# Fitting a helical minibinder to a STAS domain

How can a small protein cover exposed hydrophobic side chains while accommodating the polar and charged groups beside them? That is the problem posed by this mostly helical site on a STAS domain-containing protein from Enterobacterales.

Target sequence: MSASLRFEKKGDTLFFQGSLDRETLLPAWQQRKTLLADINSIDISALDHIDSTGLALFVHYKAQVEAENRPLKIIGVSERFQTLITLYDLDNIMNIA

Starting binder: SRYEFILKRLKKVLKRYKKAVKSSSGKDKEQYREPKESLEDLIEVLEMFYEEEMEEEEEEEEQ

Co-folded model of the target and the binder:
């Protein structure tokens, strides 16, 4: 089960569960226009695993929503996620809550 | 664009990791090499996303 990604939109929040990496990111990428519509936050507290390729998904999500002049928060950030963000000097870009 | 800004920033970070790998020895070299390779993958995926998104937008308008 750790090799799968699940995601669901509930109200204004997009929730992710499981593992996010190069092998699992494609469905979330392909559905991005629908998933990102009308949300203001992404909750990743239930992600068990994320690597740098999975991080690319959220960087793109952030850039896409900001291009539409909408705020987007990423909440439920793990130590691993924060480590990646700090490692690559992305703190100011990602607006982590 | 915002995407160009992010990519340029990440490439500067990658350049710093490349220097760190060259100037370090032993265990420290591996410490920098792993994040360097992961950052290369991150940049590659971000560039691929951008190109695919542009292609999708053009197809929708032309169809």
């Amino acid at each position: 089960m750790s090799a799968s990604l699940r995601f669901e939109k509930k109200g204004d929040t997009l929730f992710f569960q499981g593992s996010l990496d190069r092998e699992t990111l494609l469905p979330a990428w392909q559905q991005r226009k629908t998933l990102l519509a009308d949300i203001n936050s992404i909750d990743i507290s239930a992600l068990d695993h994320i690597d740098s390729t999975g991080l690319a998904l959220f960087v793109h999500y952030k850039a896409q929503v900001e291009a539409e002049n909408r705020p987007l928060k990423i909440i439920g950030v793990s130590e691993r996620f924060q480590t990646l963000i700090t490692l690559y000097d992305l703190d100011n870009i990602m607006n982590i809550a | 664009s915002r995407y160009e800004f992010i990519l340029k920033r990440l490439k500067k970070v990658l350049k710093r990791y490349k220097k760190a790998v060259k100037s370090s020895s032993g265990k420290d070299k591996e410490q920098y090499r792993e994040p360097k390779e992961s950052l290369e993958d991150l940049i590659e995926v971000l560039e691929m996303f951008y190109e695919e998104e542009m292609e999708e937008e053009e197809e929708e308008e032309e169809q």

All structures and binding effects here are computed, not measured. Each step mutates the parent sequence, the best binder so far. In every contact, the binder's residue comes first and its target partners follow.

## Step 1: glycine in place of Ser38, methionine in place of Phe49, alanine in place of Glu56

Ser38's backbone hydrogen-bonds to target Ser52, Phe49 rests against Leu25, Trp29, Ala56 and His60, and Glu56 pairs with Arg32. Are these mutations favourable or unfavourable for binding?

Result: Neither; they are predicted to be neutral, and the parent stays. Gly38 keeps the backbone bond, Met49 loses Leu25, and the salt bridge disappears.

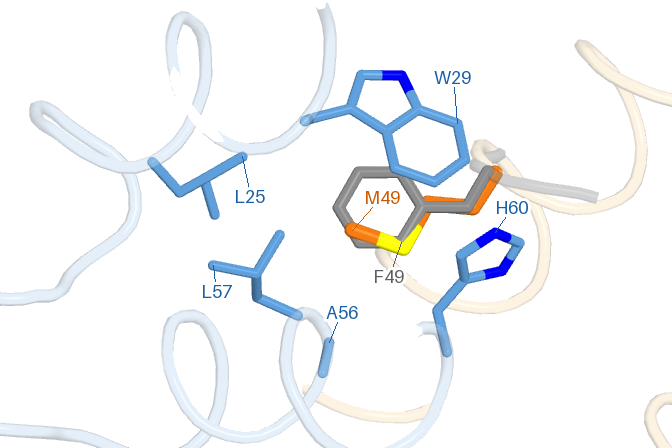
Methionine (orange) in place of Phe49 (gray), with target Leu25, Trp29, Ala56 and His60 (blue). Each close-up shows one of several predicted models, with close polar atoms joined by dashes; the description keeps to bonds found in a majority of the models.

## Step 2: methionine in place of Pro35, serine in place of Leu39, glutamine in place of Asp41

Pro35 and Leu39 make backbone hydrogen bonds to target Tyr88, which Leu39 also covers. Asp41 grazes Arg22, Ser52 and Thr53. Would you keep this variant?

Result: Drop it; predicted binding suffers. Met35 meets Leu87 and Gln41 bonds to Ser52, but both backbone bonds go, with Ser38 bonding to Tyr88 instead. Small, polar Ser39 may cover that ring poorly.

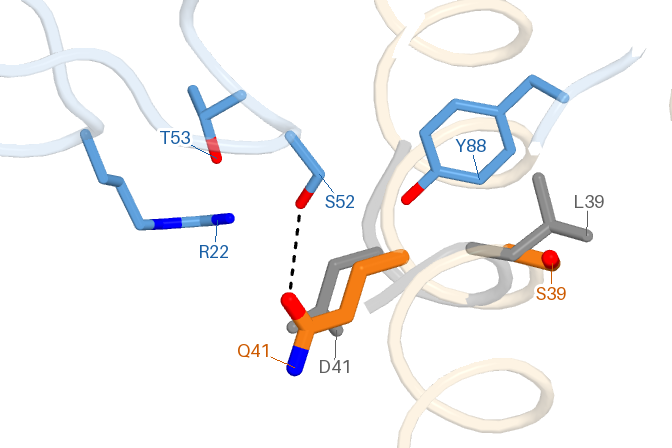
Glutamine in place of Asp41 and serine in place of Leu39, with target Arg22, Ser52, Thr53 and Tyr88.

## Step 3: histidine in place of Ser38, tyrosine in place of Glu44, leucine in place of Phe49

Ser38 bonds to target Ser52, Glu44 pairs with Arg22, and Phe49 covers the Trp29 patch. Is the interaction likely to be reinforced?

Result: No, it is predicted to be undermined. His38 keeps the backbone bond, but Tyr44 finds no lasting partner and Leu49 loses Leu25 and Ala56. Lost charge pairing and thinner packing may both contribute.

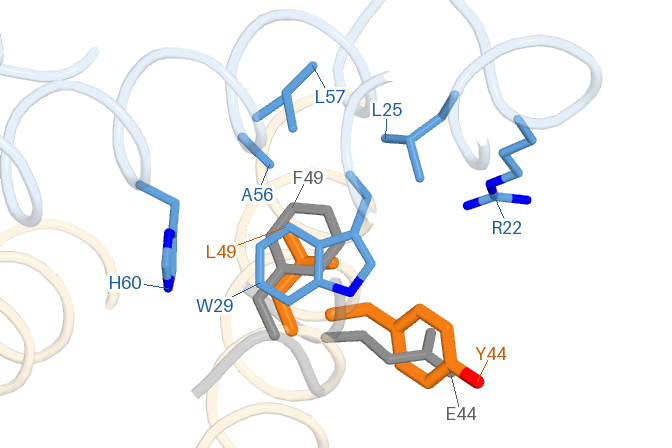
Leucine in place of Phe49 and tyrosine in place of Glu44, with target Arg22, Leu25, Trp29 and His60.

## Step 4: glutamate in place of Tyr3, tyrosine in place of Leu39

Tyr3, on the first helix, leans on target His60; Leu39, on the second, holds Tyr88. Does this pair make a better binder?

Result: No, a worse one in the prediction. Glu3 hydrogen-bonds to His60 and Tyr39 to Leu87's backbone, but binder Arg9, Leu10 and Val13 lose packing. The bulkier Tyr39 may displace the first helix.

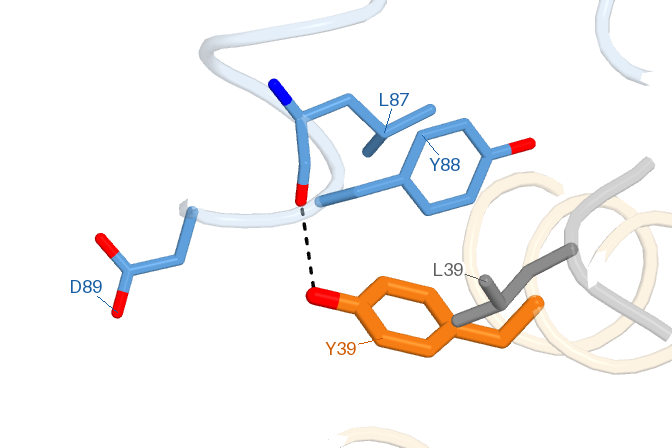
Tyrosine in place of Leu39, with target Leu87, Tyr88 and Asp89.

## Step 5: glutamate in place of Tyr3, glycine in place of Ser38

Tyr3 touches target His60, and Ser38's backbone bonds to Ser52. Before this variant is ordered, does it look harmful to binding?

Result: No, it is predicted to help and becomes the parent sequence. Glu3 adds a hydrogen bond to His60, Gly38 keeps its bond, and binder Arg2 reaches Ala63. A carboxylate plausibly suits the histidine, though neither mutation is tested alone.

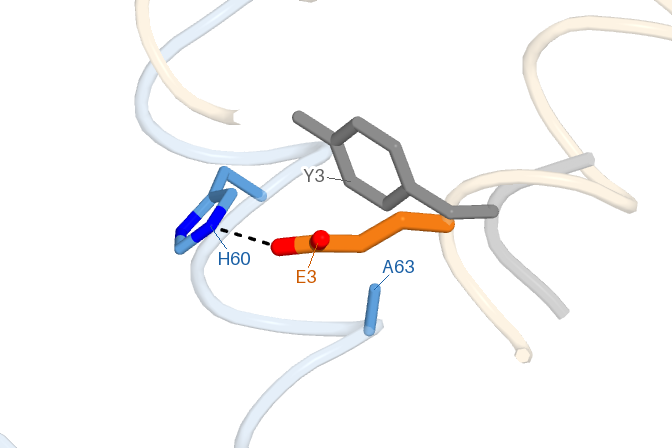
Glutamate in place of Tyr3, with target His60 and Ala63.

## Step 6: methionine in place of Arg2, leucine in place of Pro35, methionine in place of Val45

Arg2 touches target Ala63 and pairs with Glu66, Pro35 contacts Leu87 and Tyr88, and Val45 sits on Thr53 and Ala56. Is this set favourable or unfavourable?

Result: Favourable, by prediction, and all three carry forward. Met2 gives up the salt bridge, Leu35 adds packing against Tyr88, and Met45 extends to Arg22 and Leu25. Broader hydrophobic coverage probably outweighs the lost charge pair.

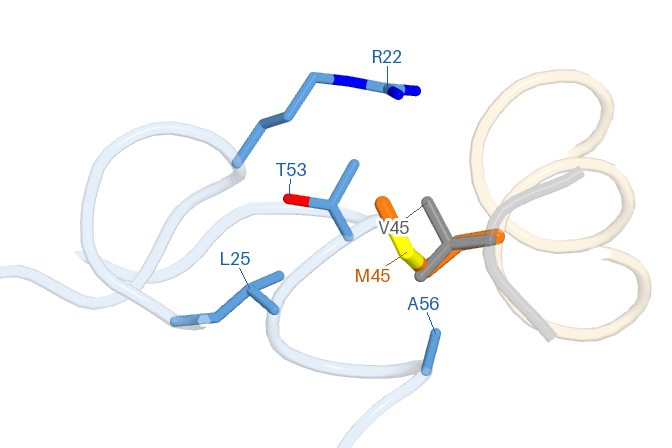
Methionine in place of Val45, with target Arg22, Leu25, Thr53 and Ala56.

## Step 7: aspartate in place of Gly38, methionine in place of Phe49, alanine in place of Glu56

Gly38 bonds to target Ser52, Phe49 covers the Trp29 patch, and Glu56 pairs with Arg32. Keep or drop?

Result: Drop it; predicted binding suffers greatly. Asp38 retains the backbone bond, Met49 trades Leu25 for Leu57, and Ala56 loses Arg32. Step 1 is neutral with glycine at 38, so burying a charge there is the suspect, although the parents differ.

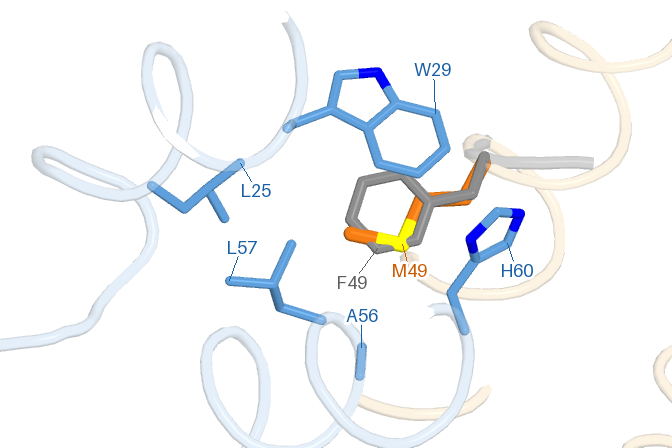
Methionine in place of Phe49, with target Leu25, Trp29, Leu57 and His60.

## Step 8: lysine in place of Arg16, isoleucine in place of Asp41

Arg16 only brushes target Asp89, and Asp41 skims Arg22, Ser52 and Thr53. Is the interaction likely to be reinforced?

Result: No, predicted binding is left as is, and so is the parent. Lys16 has no stable partner, and Ile41 rests on Ser52. Both positions seem peripheral.

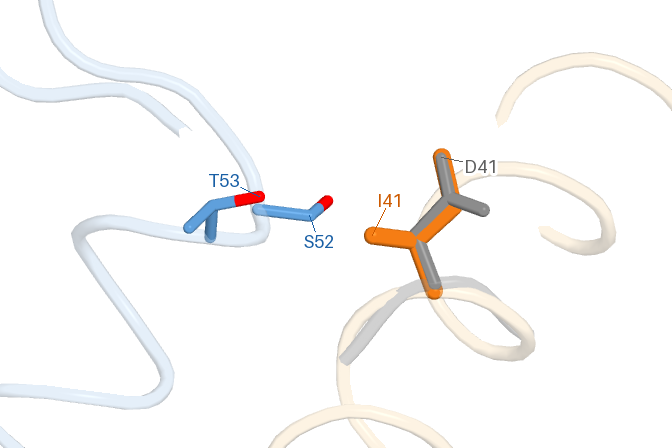
Isoleucine in place of Asp41, with target Ser52 and Thr53.

## Step 9: phenylalanine in place of Arg9, arginine in place of Gln31

Arg9 pairs with target Asp89 and touches Ile93; Gln31 has no regular partner. Does this make a better binder?

Result: No, it is modelled as about the same and is not kept. Phe9 touches both residues, and Arg31 grazes Leu87. Binder Arg16 takes over the salt bridge, perhaps compensating.

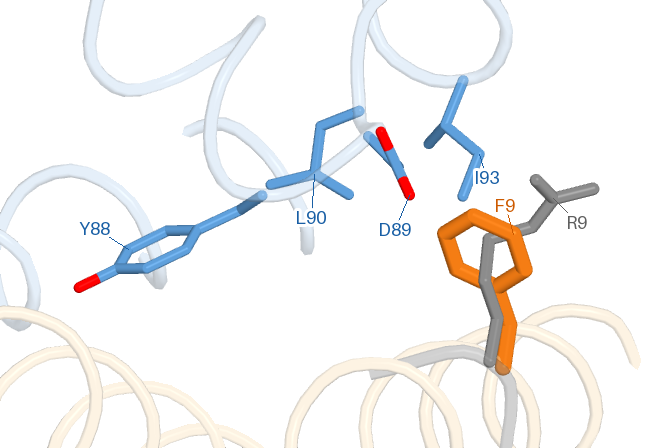
Phenylalanine in place of Arg9, with target Tyr88, Asp89, Leu90 and Ile93.

## Step 10: serine in place of Leu46, asparagine in place of Met48, tryptophan in place of Glu52

Leu46 covers target Ala56 and Val59, Met48 lacks a lasting contact, and Glu52 touches and hydrogen-bonds to Trp29. Do these mutations hurt binding?

Result: No, they are computed to be essentially neutral; the parent stays. Ser46 scarcely reaches Ala56, Asn48 remains free, and Trp52 lies against Trp29. Aromatic packing may offset the lost leucine.

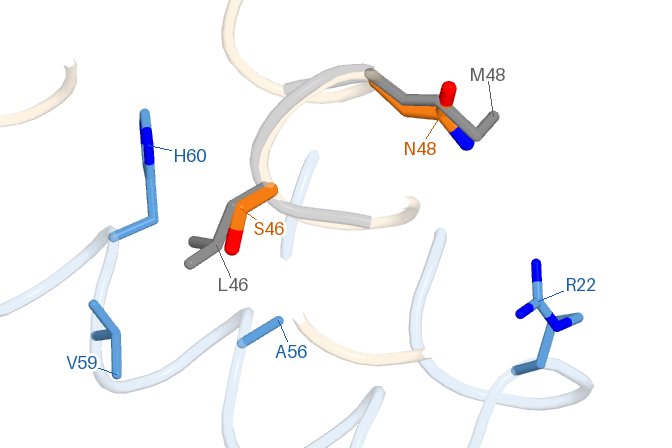
Serine in place of Leu46 and asparagine in place of Met48, with target Arg22, Ala56, Val59 and His60.

## Step 11: leucine in place of Ala20, valine in place of Met54

Neither original residue consistently touches the target. Is the pair favourable or unfavourable?

Result: Neither; the prediction looks neutral, and the parent stays. The new side chains also sit off the interface, which probably explains it.

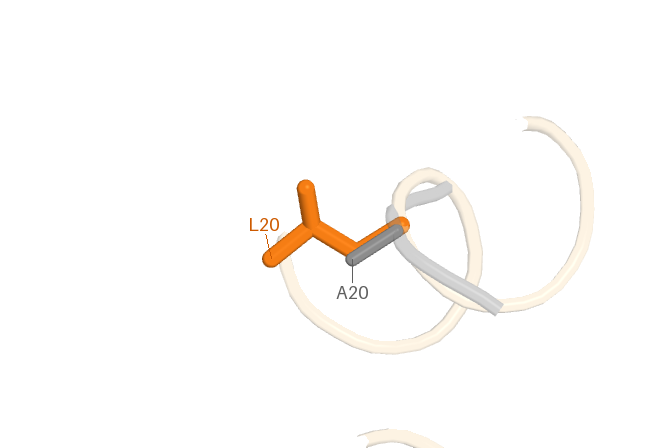
Leucine in place of Ala20, with no target residue close enough to draw.

## Step 12: arginine in place of Gln31, asparagine in place of Gly38, methionine in place of Phe49

Gln31 has no regular partner, Gly38 bonds to target Ser52, and Phe49 covers the Trp29 patch. Would you keep this variant?

Result: Drop it; modelled binding suffers. Asn38 keeps the bond, Met49 swaps Leu25 for Leu57, and binder Glu53 loses packing against Trp29 and His60. As in steps 3 and 7, position 38 may be crowded.

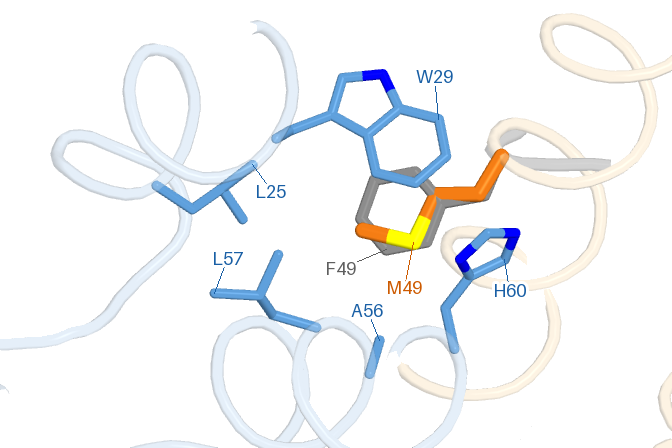
Methionine in place of Phe49, with target Leu25, Trp29, Leu57 and His60.

## Step 13: glutamine in place of Glu3, lysine in place of Leu39, glutamate in place of Met48

Glu3 hydrogen-bonds to target His60, Leu39 holds Tyr88, and Met48 is free. Is the interaction likely to be reinforced?

Result: No, it is predicted to be severely undermined. Lys39 pairs with Asp89 and Glu48 with Arg22, but Gln3 loses the hydrogen bond, and binder Arg9, Val13 and Tyr17 lose their respective links to Asp89, Tyr88 and Leu87. A charge at 39 probably disrupts this largely hydrophobic patch.

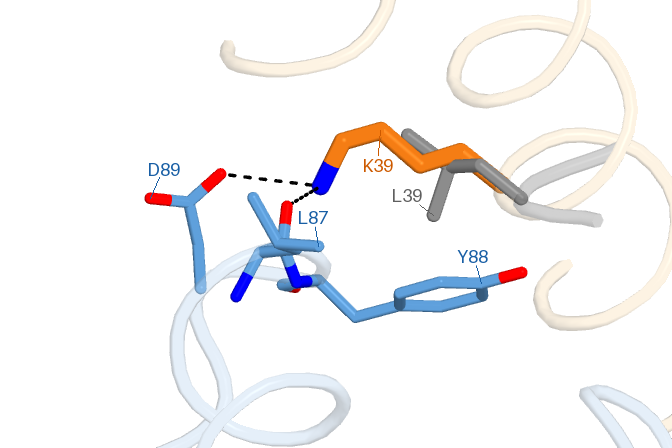
Lysine in place of Leu39, with target Leu87, Tyr88 and Asp89.

## Step 14: glutamine in place of Ile6, tyrosine in place of Val13, methionine in place of Leu42

Ile6 touches target Val59 and Ile93, Val13 meets Tyr88, and Leu42 nestles against Leu55, Ala56 and Tyr88. Does this make a better binder?

Result: No, predicted binding is similar, so the parent stays. Met42 adds Ser52, Val59 and Leu90, Tyr13 leaves Tyr88 to hydrogen-bond with Asp89, and Gln6 loses Val59. Gains and losses may cancel.

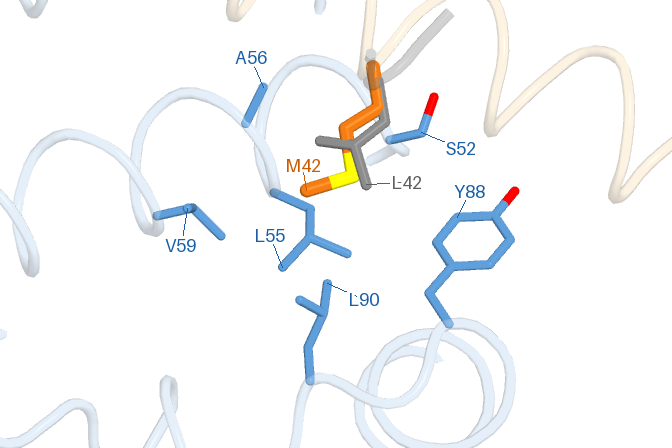
Methionine in place of Leu42, with target Leu55, Val59, Tyr88 and Leu90.

## Step 15: glycine in place of Glu51, glutamine in place of Glu53

Glu51 has no stable partner. Glu53 lies against target Trp29 and His60, hydrogen-bonds to the latter, and pairs with Arg32. Before ordering, should you expect harm to binding?

Result: Yes, predicted binding suffers. Gln53 keeps only the hydrogen bond. The missing charge may matter, and glycine may also loosen the helix.

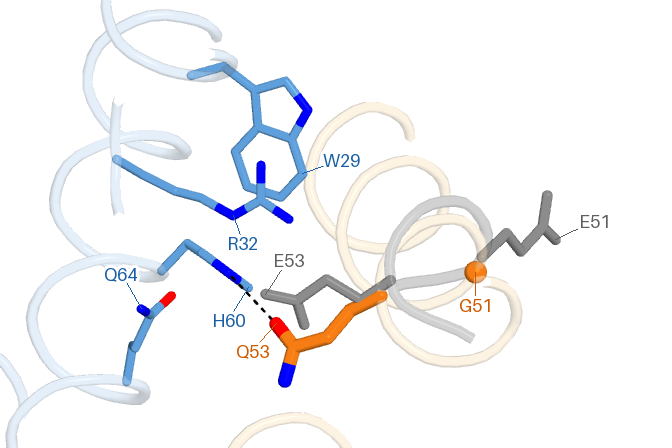
Glutamine in place of Glu53 and glycine in place of Glu51, with target Trp29, Arg32 and His60.

## Step 16: leucine in place of Tyr17, alanine in place of Leu46

Tyr17 hydrogen-bonds to target Leu87's backbone and touches Tyr88; Leu46 covers Ala56 and Val59. Favourable or unfavourable?

Result: Unfavourable, by prediction. Both shorter side chains hardly reach the target. Step 10 tolerates a small residue at 46, so losing Tyr17 is the likelier cause, though this is not isolated.

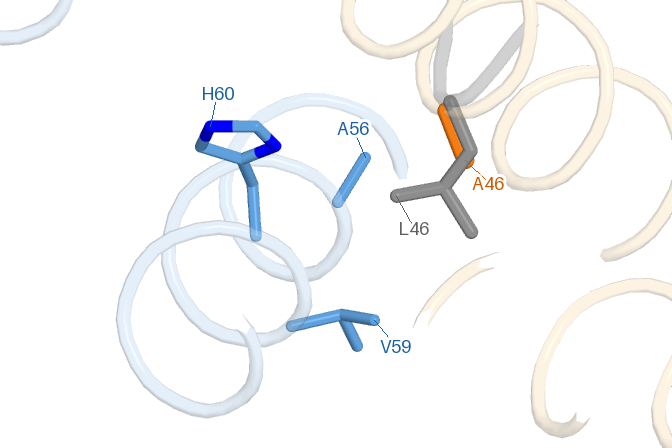
Alanine in place of Leu46, with target Ala56, Val59 and His60.

## What this target wants

The best design comes from step 6 and is predicted to bind far better than the start. Its new residues are Met2, Glu3, Leu35, Gly38 and Met45.

Final sequence: SMEEFILKRLKKVLKRYKKAVKSSSGKDKEQYRELKEGLEDLIEMLEMFYEEEMEEEEEEEEQ

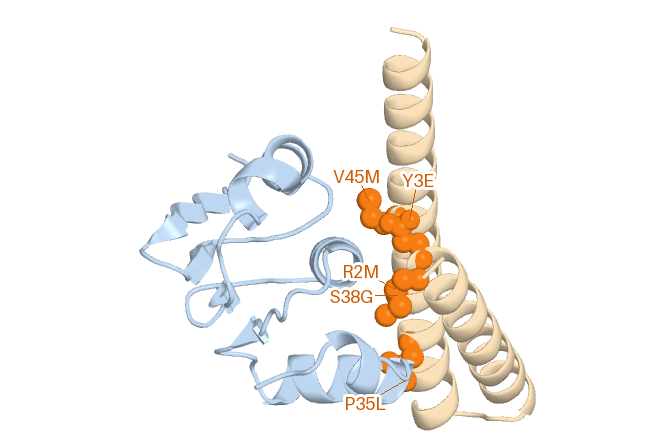
The final complex, with the target pale blue, the binder pale orange and the mutated side chains as orange spheres.

The predictions favour a hydrophobic stripe on the binder's second helix: Leu35, Leu39 and Leu42 around target Tyr88, then Met45 and Phe49 across target Leu25 and Ala56. Polar contacts flank it, with Tyr17 bonding to Leu87's backbone, Glu3 to His60, and Glu53 to His60 and Arg32. Binder position 38 does best when small.

Because the mutations come in groups, the cautions are inferences. The predictions disfavour histidine, aspartate or asparagine at binder position 38, serine, tyrosine or lysine at 39, shortening Tyr17, and neutralising Glu53. They also favour preserving the packing around target Tyr88 over adding salt bridges at its expense.